# Designing a minibinder against an ABC transporter related protein

How can a small helical protein grip a surface that mixes oily side chains with polar groups? Covering the oily parts is favorable, but any polar group buried along the way loses its water and needs a new partner. That is the problem at this site on an ABC transporter related protein from Thermoprotei.

Target sequence: MSAPAVEIRDLWFKYLMAEDWTLKNLNLTVERGEFVVLMGPSGCGKSTLMYILTGIIPNMVKGTIKGTVRILGRDILKLQPQEIVRDVGFVFQNPDSQIIMPSVLEEVIFGLENLGLPPDEIRERAEEIIKYVGLWEKKDLSPWSLSAGERQILAIASVLALRPKVMILDEPTSMLDHRGTRRVLDLLDRLKRDYQMTIIVVEHRIEWASKIADKIVIMDKGEFVAVGKPSEVFSNYELIMRVGVRPPMISEVFYKLMDKGVRVDRIPVTAREAVELIKGRLSGGR

Starting binder: MTELERLEAELRRIRAKIEAVARKLLRLFFAGRNQSPEAKRAAAEHTNLLKQEMIVMHKIKELQ

Co-folded model of the target and the binder:
């Protein structure tokens, strides 16, 4: 049997000289091909968890670590950086922090050159990925002539070219308008389907991500306070309100219906799910 | 401006710097430059900023 994509067991972490734990007894299993959305209020430990999953902790940032973190069966706290970056890709919130080359084509090629592949294979992979993400007609343009959404697509493409098994994205849509957000999320959904890629996204715009997420993880004060499918997590509205995470709009409507005494079989997270529940009631399905 | 307000503003500035240095460390790590002199300086700066944050947080706690 294949090891899980990510396995976190009894993880504690505090920074050097810190008095308090930033991460407190975390436990999580992410299966291969799962799409996970990590949520929580500012300062709850999300960034610190990402630093551990990427290997920046402990390789560049010191602290006290207890427990284990395994990626594809290997304890990443004991791996060399070169071993980690083969399997783990990272996408920054601001694509300008990631994009460095003067053209779309060159940016994707730059990522590939570290693999030691023959030049013909590098060219073939770059063409395939740029076409896949929909930027082929702009391959010779400067990244800075692209929209913000297109620049984020390019950043994802440069990471995707390395064929990581796990992709971690730090608020990839937070700086984007509605159109750019849709394009990025559509690409991530396609990556899940076409590459069976394990994807971990830190996001606060739950409306879009909840449609494709297999698992929602909510952090608060260094702990995982909820883990489950979107409908399961958002059914616990007392927890959601306490932590201050905003649920999908349709879920909130159903919260209000329940407060007024309407019996509801489950809390939907999309409008489509809500329509199905309503149709069942109208057709006599009690 | 009260001493609490001054300390809270200082805390916000320190936290912004911590975030910026952490992003620099991530960039250097994924570029294969985690053992470079630049990476070592950034890691030391990150540690120093965490110490500054702790000191300011302690002062704020003492005022309350």

Every structure and outcome here is computed, not measured.

The binder's first helix faces target residues including Tyr51, Ile56, Phe90 and Phe92, while its second lies against target Tyr15, Met17 and Val61. Each trial edits one binder residue and is compared with the parent sequence, meaning the best design so far.

## Trial 1: Arg27→Met

Q: What happens when this first-helix arginine loses its charge?

A: Predicted affinity is lower, and the edit is dropped. Arg27 only grazes target Phe92 and Ser97. The methionine variant cannot be placed reliably on the target, so its contacts offer no explanation.

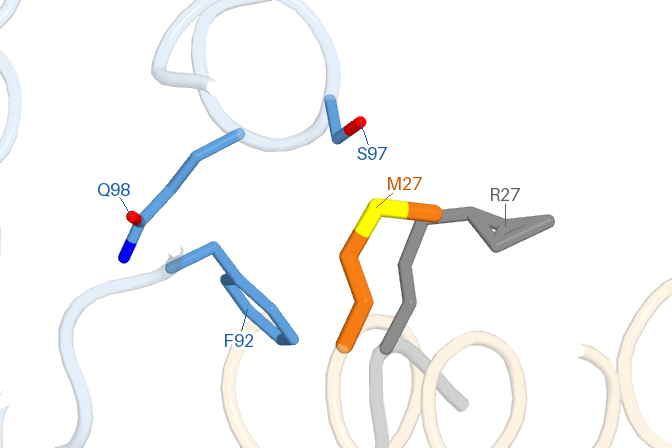
Arg27→Met near target Phe92, Ser97 and Gln98, with the old side chain gray, the new one orange and target residues blue. Here and below, any dashes link polar atoms that lie close in one sampled model; the text goes by what most predictions agree on, which may be fewer bonds.

## Trial 2: Arg23→Lys

Q: Does it matter which positive residue sits here in the first helix?

A: Lysine is expected to enhance affinity and enters the parent sequence. Arginine brushes target Phe92 and Gln93, whereas lysine forms a hydrogen bond to Gln93. Its compact amino group may reach that partner more easily.

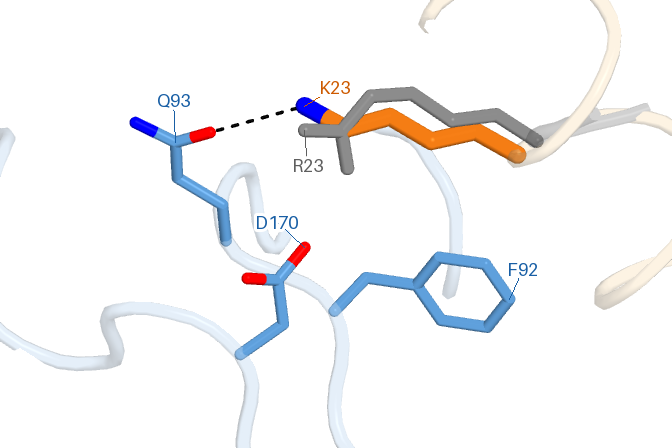
Arg23→Lys with target Phe92, Gln93 and Asp170.

## Trial 3: Ala43→Trp

Q: How does a large aromatic residue fare here in the second helix?

A: Predicted affinity is much lower, so alanine stays. Ala43 lightly touches target Met60. With tryptophan there is no trustworthy model of the complex; the rigid double ring may be too bulky.

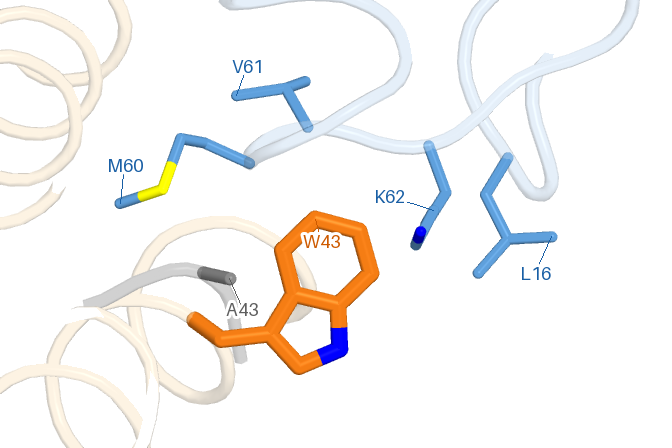
Ala43→Trp with target Leu16, Met60, Val61 and Lys62.

## Trial 4: Leu26→Ile

Q: Can an isomer stand in for this first-helix leucine?

A: The edit is expected to reduce affinity and is discarded. Leu26 nestles among target Tyr51, Thr54, Ile56, Phe90 and Phe92. Isoleucine loses Thr54, although binder Phe29 gains contact with target Ile84. Branching closer to the backbone probably fits this pocket less well.

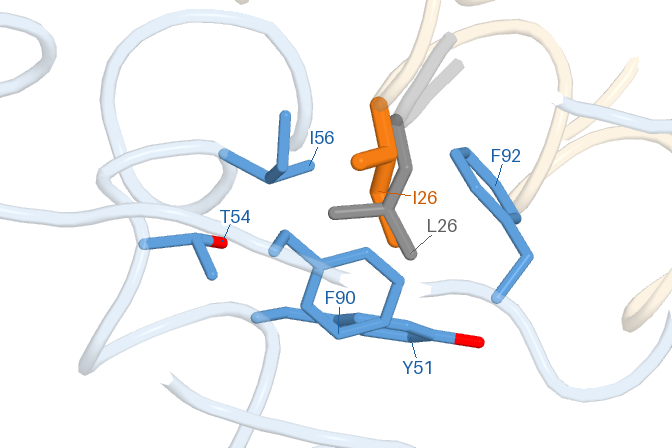
Leu26→Ile among target Tyr51, Thr54, Ile56, Phe90 and Phe92.

## Trial 5: Lys51→Glu

Q: What follows from reversing this charge in the second helix?

A: Predicted affinity is higher, and Glu51 is carried forward. Both side chains rest against target Met17, so the contacts do not explain the gain. Longer-range electrostatics could contribute.

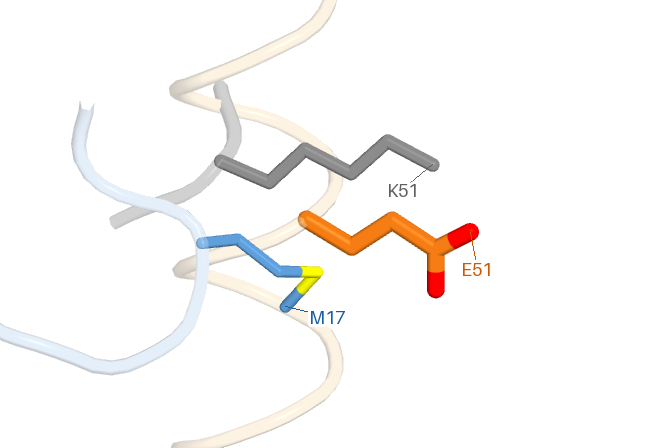
Lys51→Glu beside target Met17.

## Trial 6: Met54→Arg

Q: And if a positive charge goes in one turn further along?

A: Arginine is expected to reduce affinity, so methionine remains. In this comparison, either residue just skims target Met17. A charge may be less welcome beside that nonpolar side chain, but the contacts show no difference.

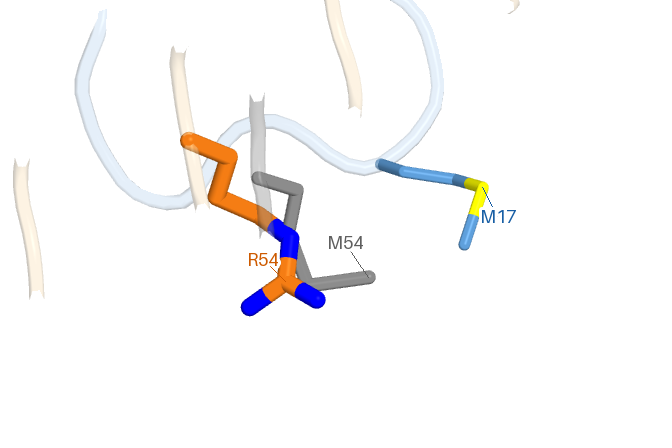
Met54→Arg beside target Met17.

## Trial 7: Thr47→Ile

Q: What does a more hydrophobic residue do at this second-helix position?

A: It is expected to enhance affinity, and the parent sequence takes Ile47. Threonine hardly reaches target Leu16, while isoleucine packs against it. Exchanging a hydroxyl for an ethyl group plausibly gives that leucine a better nonpolar partner.

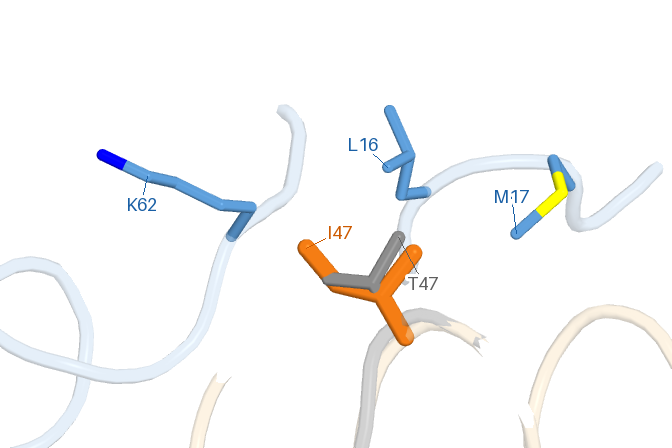
Thr47→Ile with target Leu16, Met17 and Lys62.

## Trial 8: Phe30→Tyr

Q: What does adding a hydroxyl to this first-helix ring do?

A: Predicted affinity is essentially unchanged, and phenylalanine stays. Both rings lie against target Thr54, Val85, Val88, Gly89 and Phe90. Tyrosine adds a hydrogen bond to the Val88 backbone, which may merely repay the cost of taking its hydroxyl out of water.

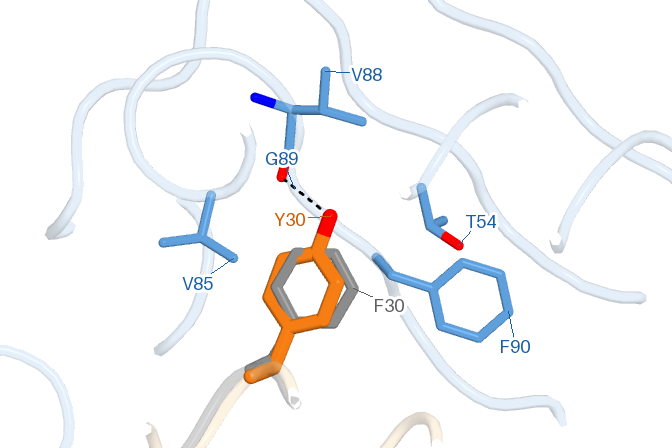
Phe30→Tyr among target Thr54, Val85, Val88, Gly89 and Phe90.

## Trial 9: Glu19→Met

Q: How does the first helix respond to trading this acid for methionine?

A: A large drop in affinity is predicted, and the edit is rejected. Glu19 has only a glancing contact with target Tyr51, and the variant's placement is uncertain. The charge may matter in ways that direct contacts do not reveal.

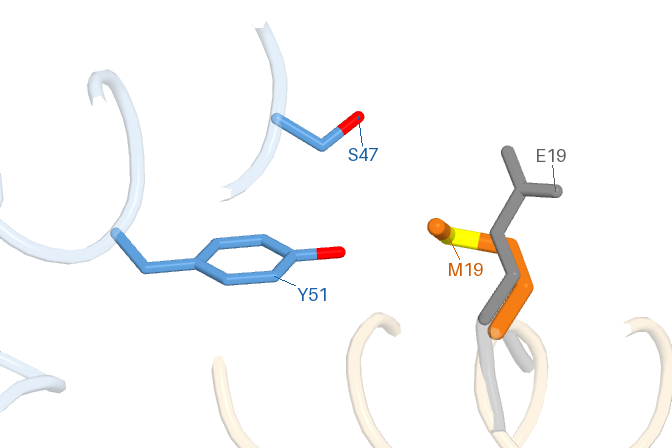
Glu19→Met near target Ser47 and Tyr51, with the variant laid onto the parent sequence's pose.

## Trial 10: Phe29→His

Q: What happens with a smaller, polar ring late in the first helix?

A: Histidine gives higher predicted affinity and joins the parent sequence. Phe29 packs against target Gly55, Ile56, Asn59, Met60, Pro81 and Val85. Histidine gives up Gly55 and Asn59, keeps the rest, and hydrogen-bonds to the target's Thr54 backbone. It appears to satisfy a polar group while still covering oily neighbors.

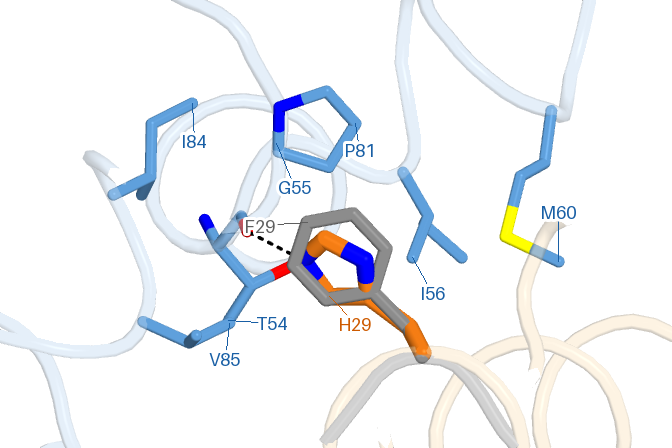
Phe29→His among target Thr54, Ile56, Met60, Pro81 and Val85.

## Trial 11: Phe30→Tyr

Q: Does tyrosine behave differently with binder His29 next door?

A: Again predicted affinity barely moves, so Phe30 is retained. Tyrosine keeps the contacts with target Thr54, Val85, Gly89 and Phe90, and adds both packing on Val88 and a hydrogen bond to its backbone. An extra bond need not be a net gain.

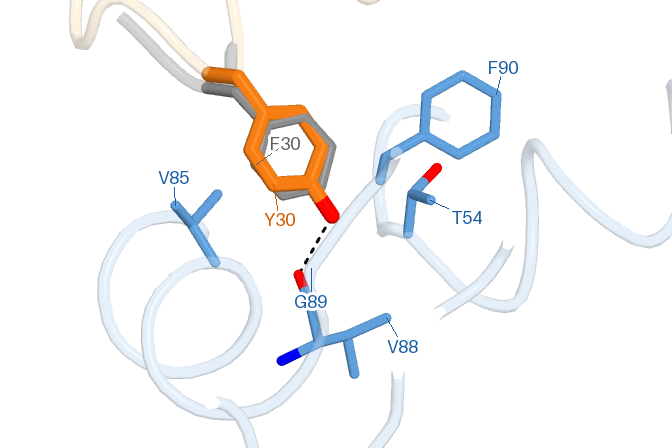
Phe30→Tyr in the His29 binder, with target Thr54, Val85, Val88, Gly89 and Phe90.

## Trial 12: Ala22→Lys

Q: What does a long, charged side chain do at this first-helix position?

A: Lysine is expected to reduce affinity sharply and is not kept. Both residues sit against target Tyr51, so no lost contact accounts for the fall. Crowding, or a partly buried charge, is a plausible cause.

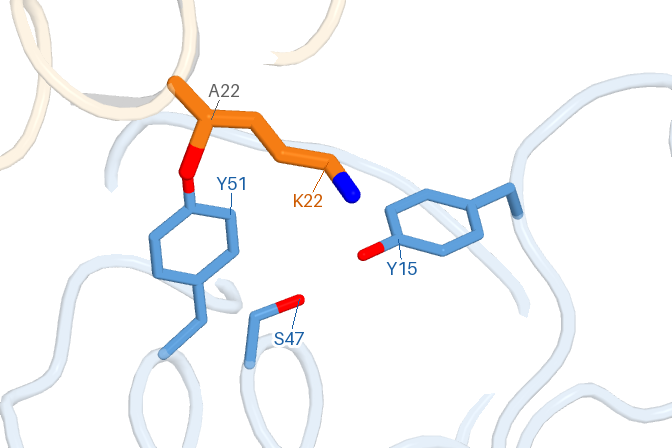
Ala22→Lys with target Tyr15, Ser47 and Tyr51.

## Trial 13: Ala43→Gln

Q: How does a flexible amide compare with alanine here?

A: Predicted affinity is about the same, and Ala43 remains. Where alanine grazes target Met60, glutamine packs against it and hydrogen-bonds to its backbone. There seems to be room for a slender side chain, though immobilizing it may offset the new contacts.

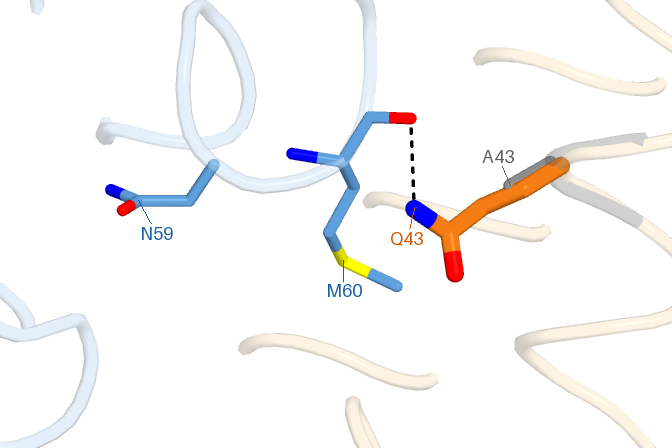
Ala43→Gln beside target Asn59 and Met60.

## Trial 14: Lys61→Arg

Q: Does the choice of positive residue matter near the end of the second helix?

A: No real change in affinity is expected, so lysine stays. Lys61 scarcely meets target Glu19, while arginine forms a salt bridge with it. Water probably competes well for these charges at the rim of the interface.

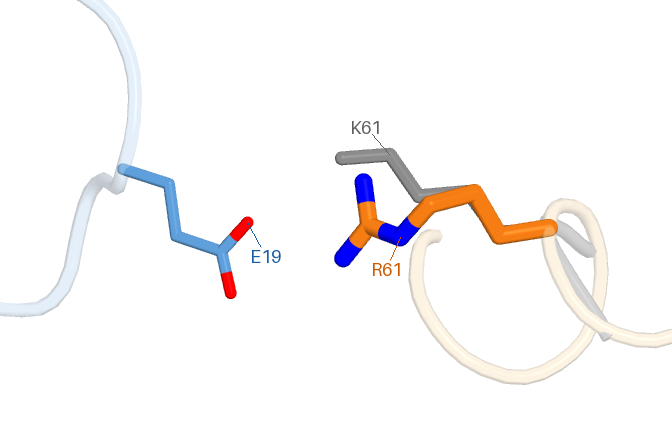
Lys61→Arg beside target Glu19.

## Trial 15: Phe30→Val

Q: What if a small branched residue replaces this ring?

A: Predicted affinity is lower, and the edit is set aside. Phenylalanine covers target Thr54, Val85, Gly89 and Phe90; valine only brushes Val85. Together with the tyrosine trials, this suggests the pocket needs a ring's reach.

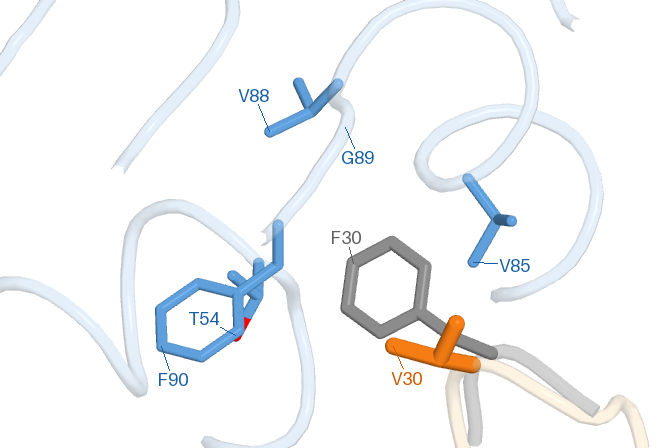
Phe30→Val among target Thr54, Val85, Val88, Gly89 and Phe90.

## Trial 16: Asn34→Leu

Q: What does a hydrophobic residue do in the loop between the helices?

A: It leaves predicted affinity roughly level, and asparagine is kept. Both residues lie against target Met60 and Pro81. With leucine, binder His29 loses its contact with Met60, which may cancel any hydrophobic benefit.

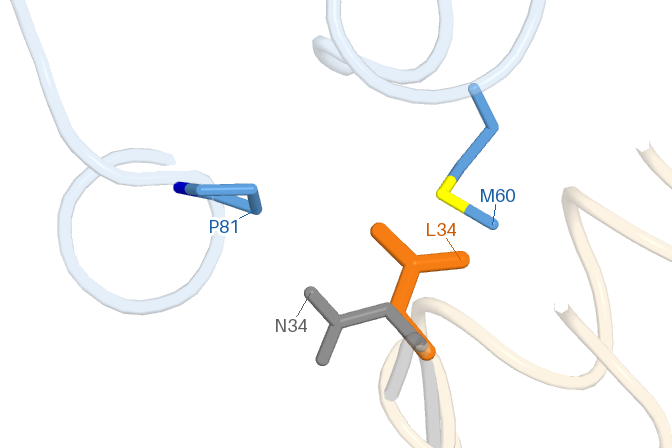
Asn34→Leu beside target Met60 and Pro81.

## The final design

The best design carries Arg23→Lys, Phe29→His, Thr47→Ile and Lys51→Glu. Its predicted affinity is much higher than that of the starting binder, and its interface is modelled with confidence.

Final binder: MTELERLEAELRRIRAKIEAVAKKLLRLHFAGRNQSPEAKRAAAEHINLLEQEMIVMHKIKELQ

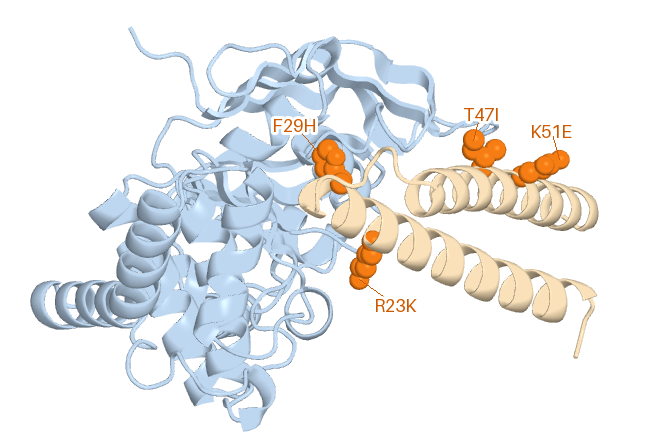
The final complex, with the target pale blue, the binder pale orange and side chains that differ from the start as orange spheres.

## What this target wants

On the binder's first helix, the predictions favor a well-fitted hydrophobic core: small Ala22 against target Tyr51, Leu26 in the pocket lined by target Ile56, Phe90 and Phe92, and an aromatic ring at position 30. His29 combines packing with a hydrogen bond to the target's Thr54 backbone. Lysine is preferred at binder position 23, although its bond to target Gln93 does not appear in the final model.

On the second helix, they favor Ile47 against target Leu16, with Glu51 and Met54 beside target Met17. Binder His46 and Leu50 cover target Tyr15, and binder Leu25 rests on target Met60, but these positions are untested.

The predictions argue against lysine at binder position 22, isoleucine at 26, valine at 30, tryptophan at 43 and arginine at 54, and against replacing the binder's Glu19 or Arg27 with methionine. Added polar bonds at positions 30, 43 and 61 bring no clear computed gain, so a new contact alone is not enough to justify an edit.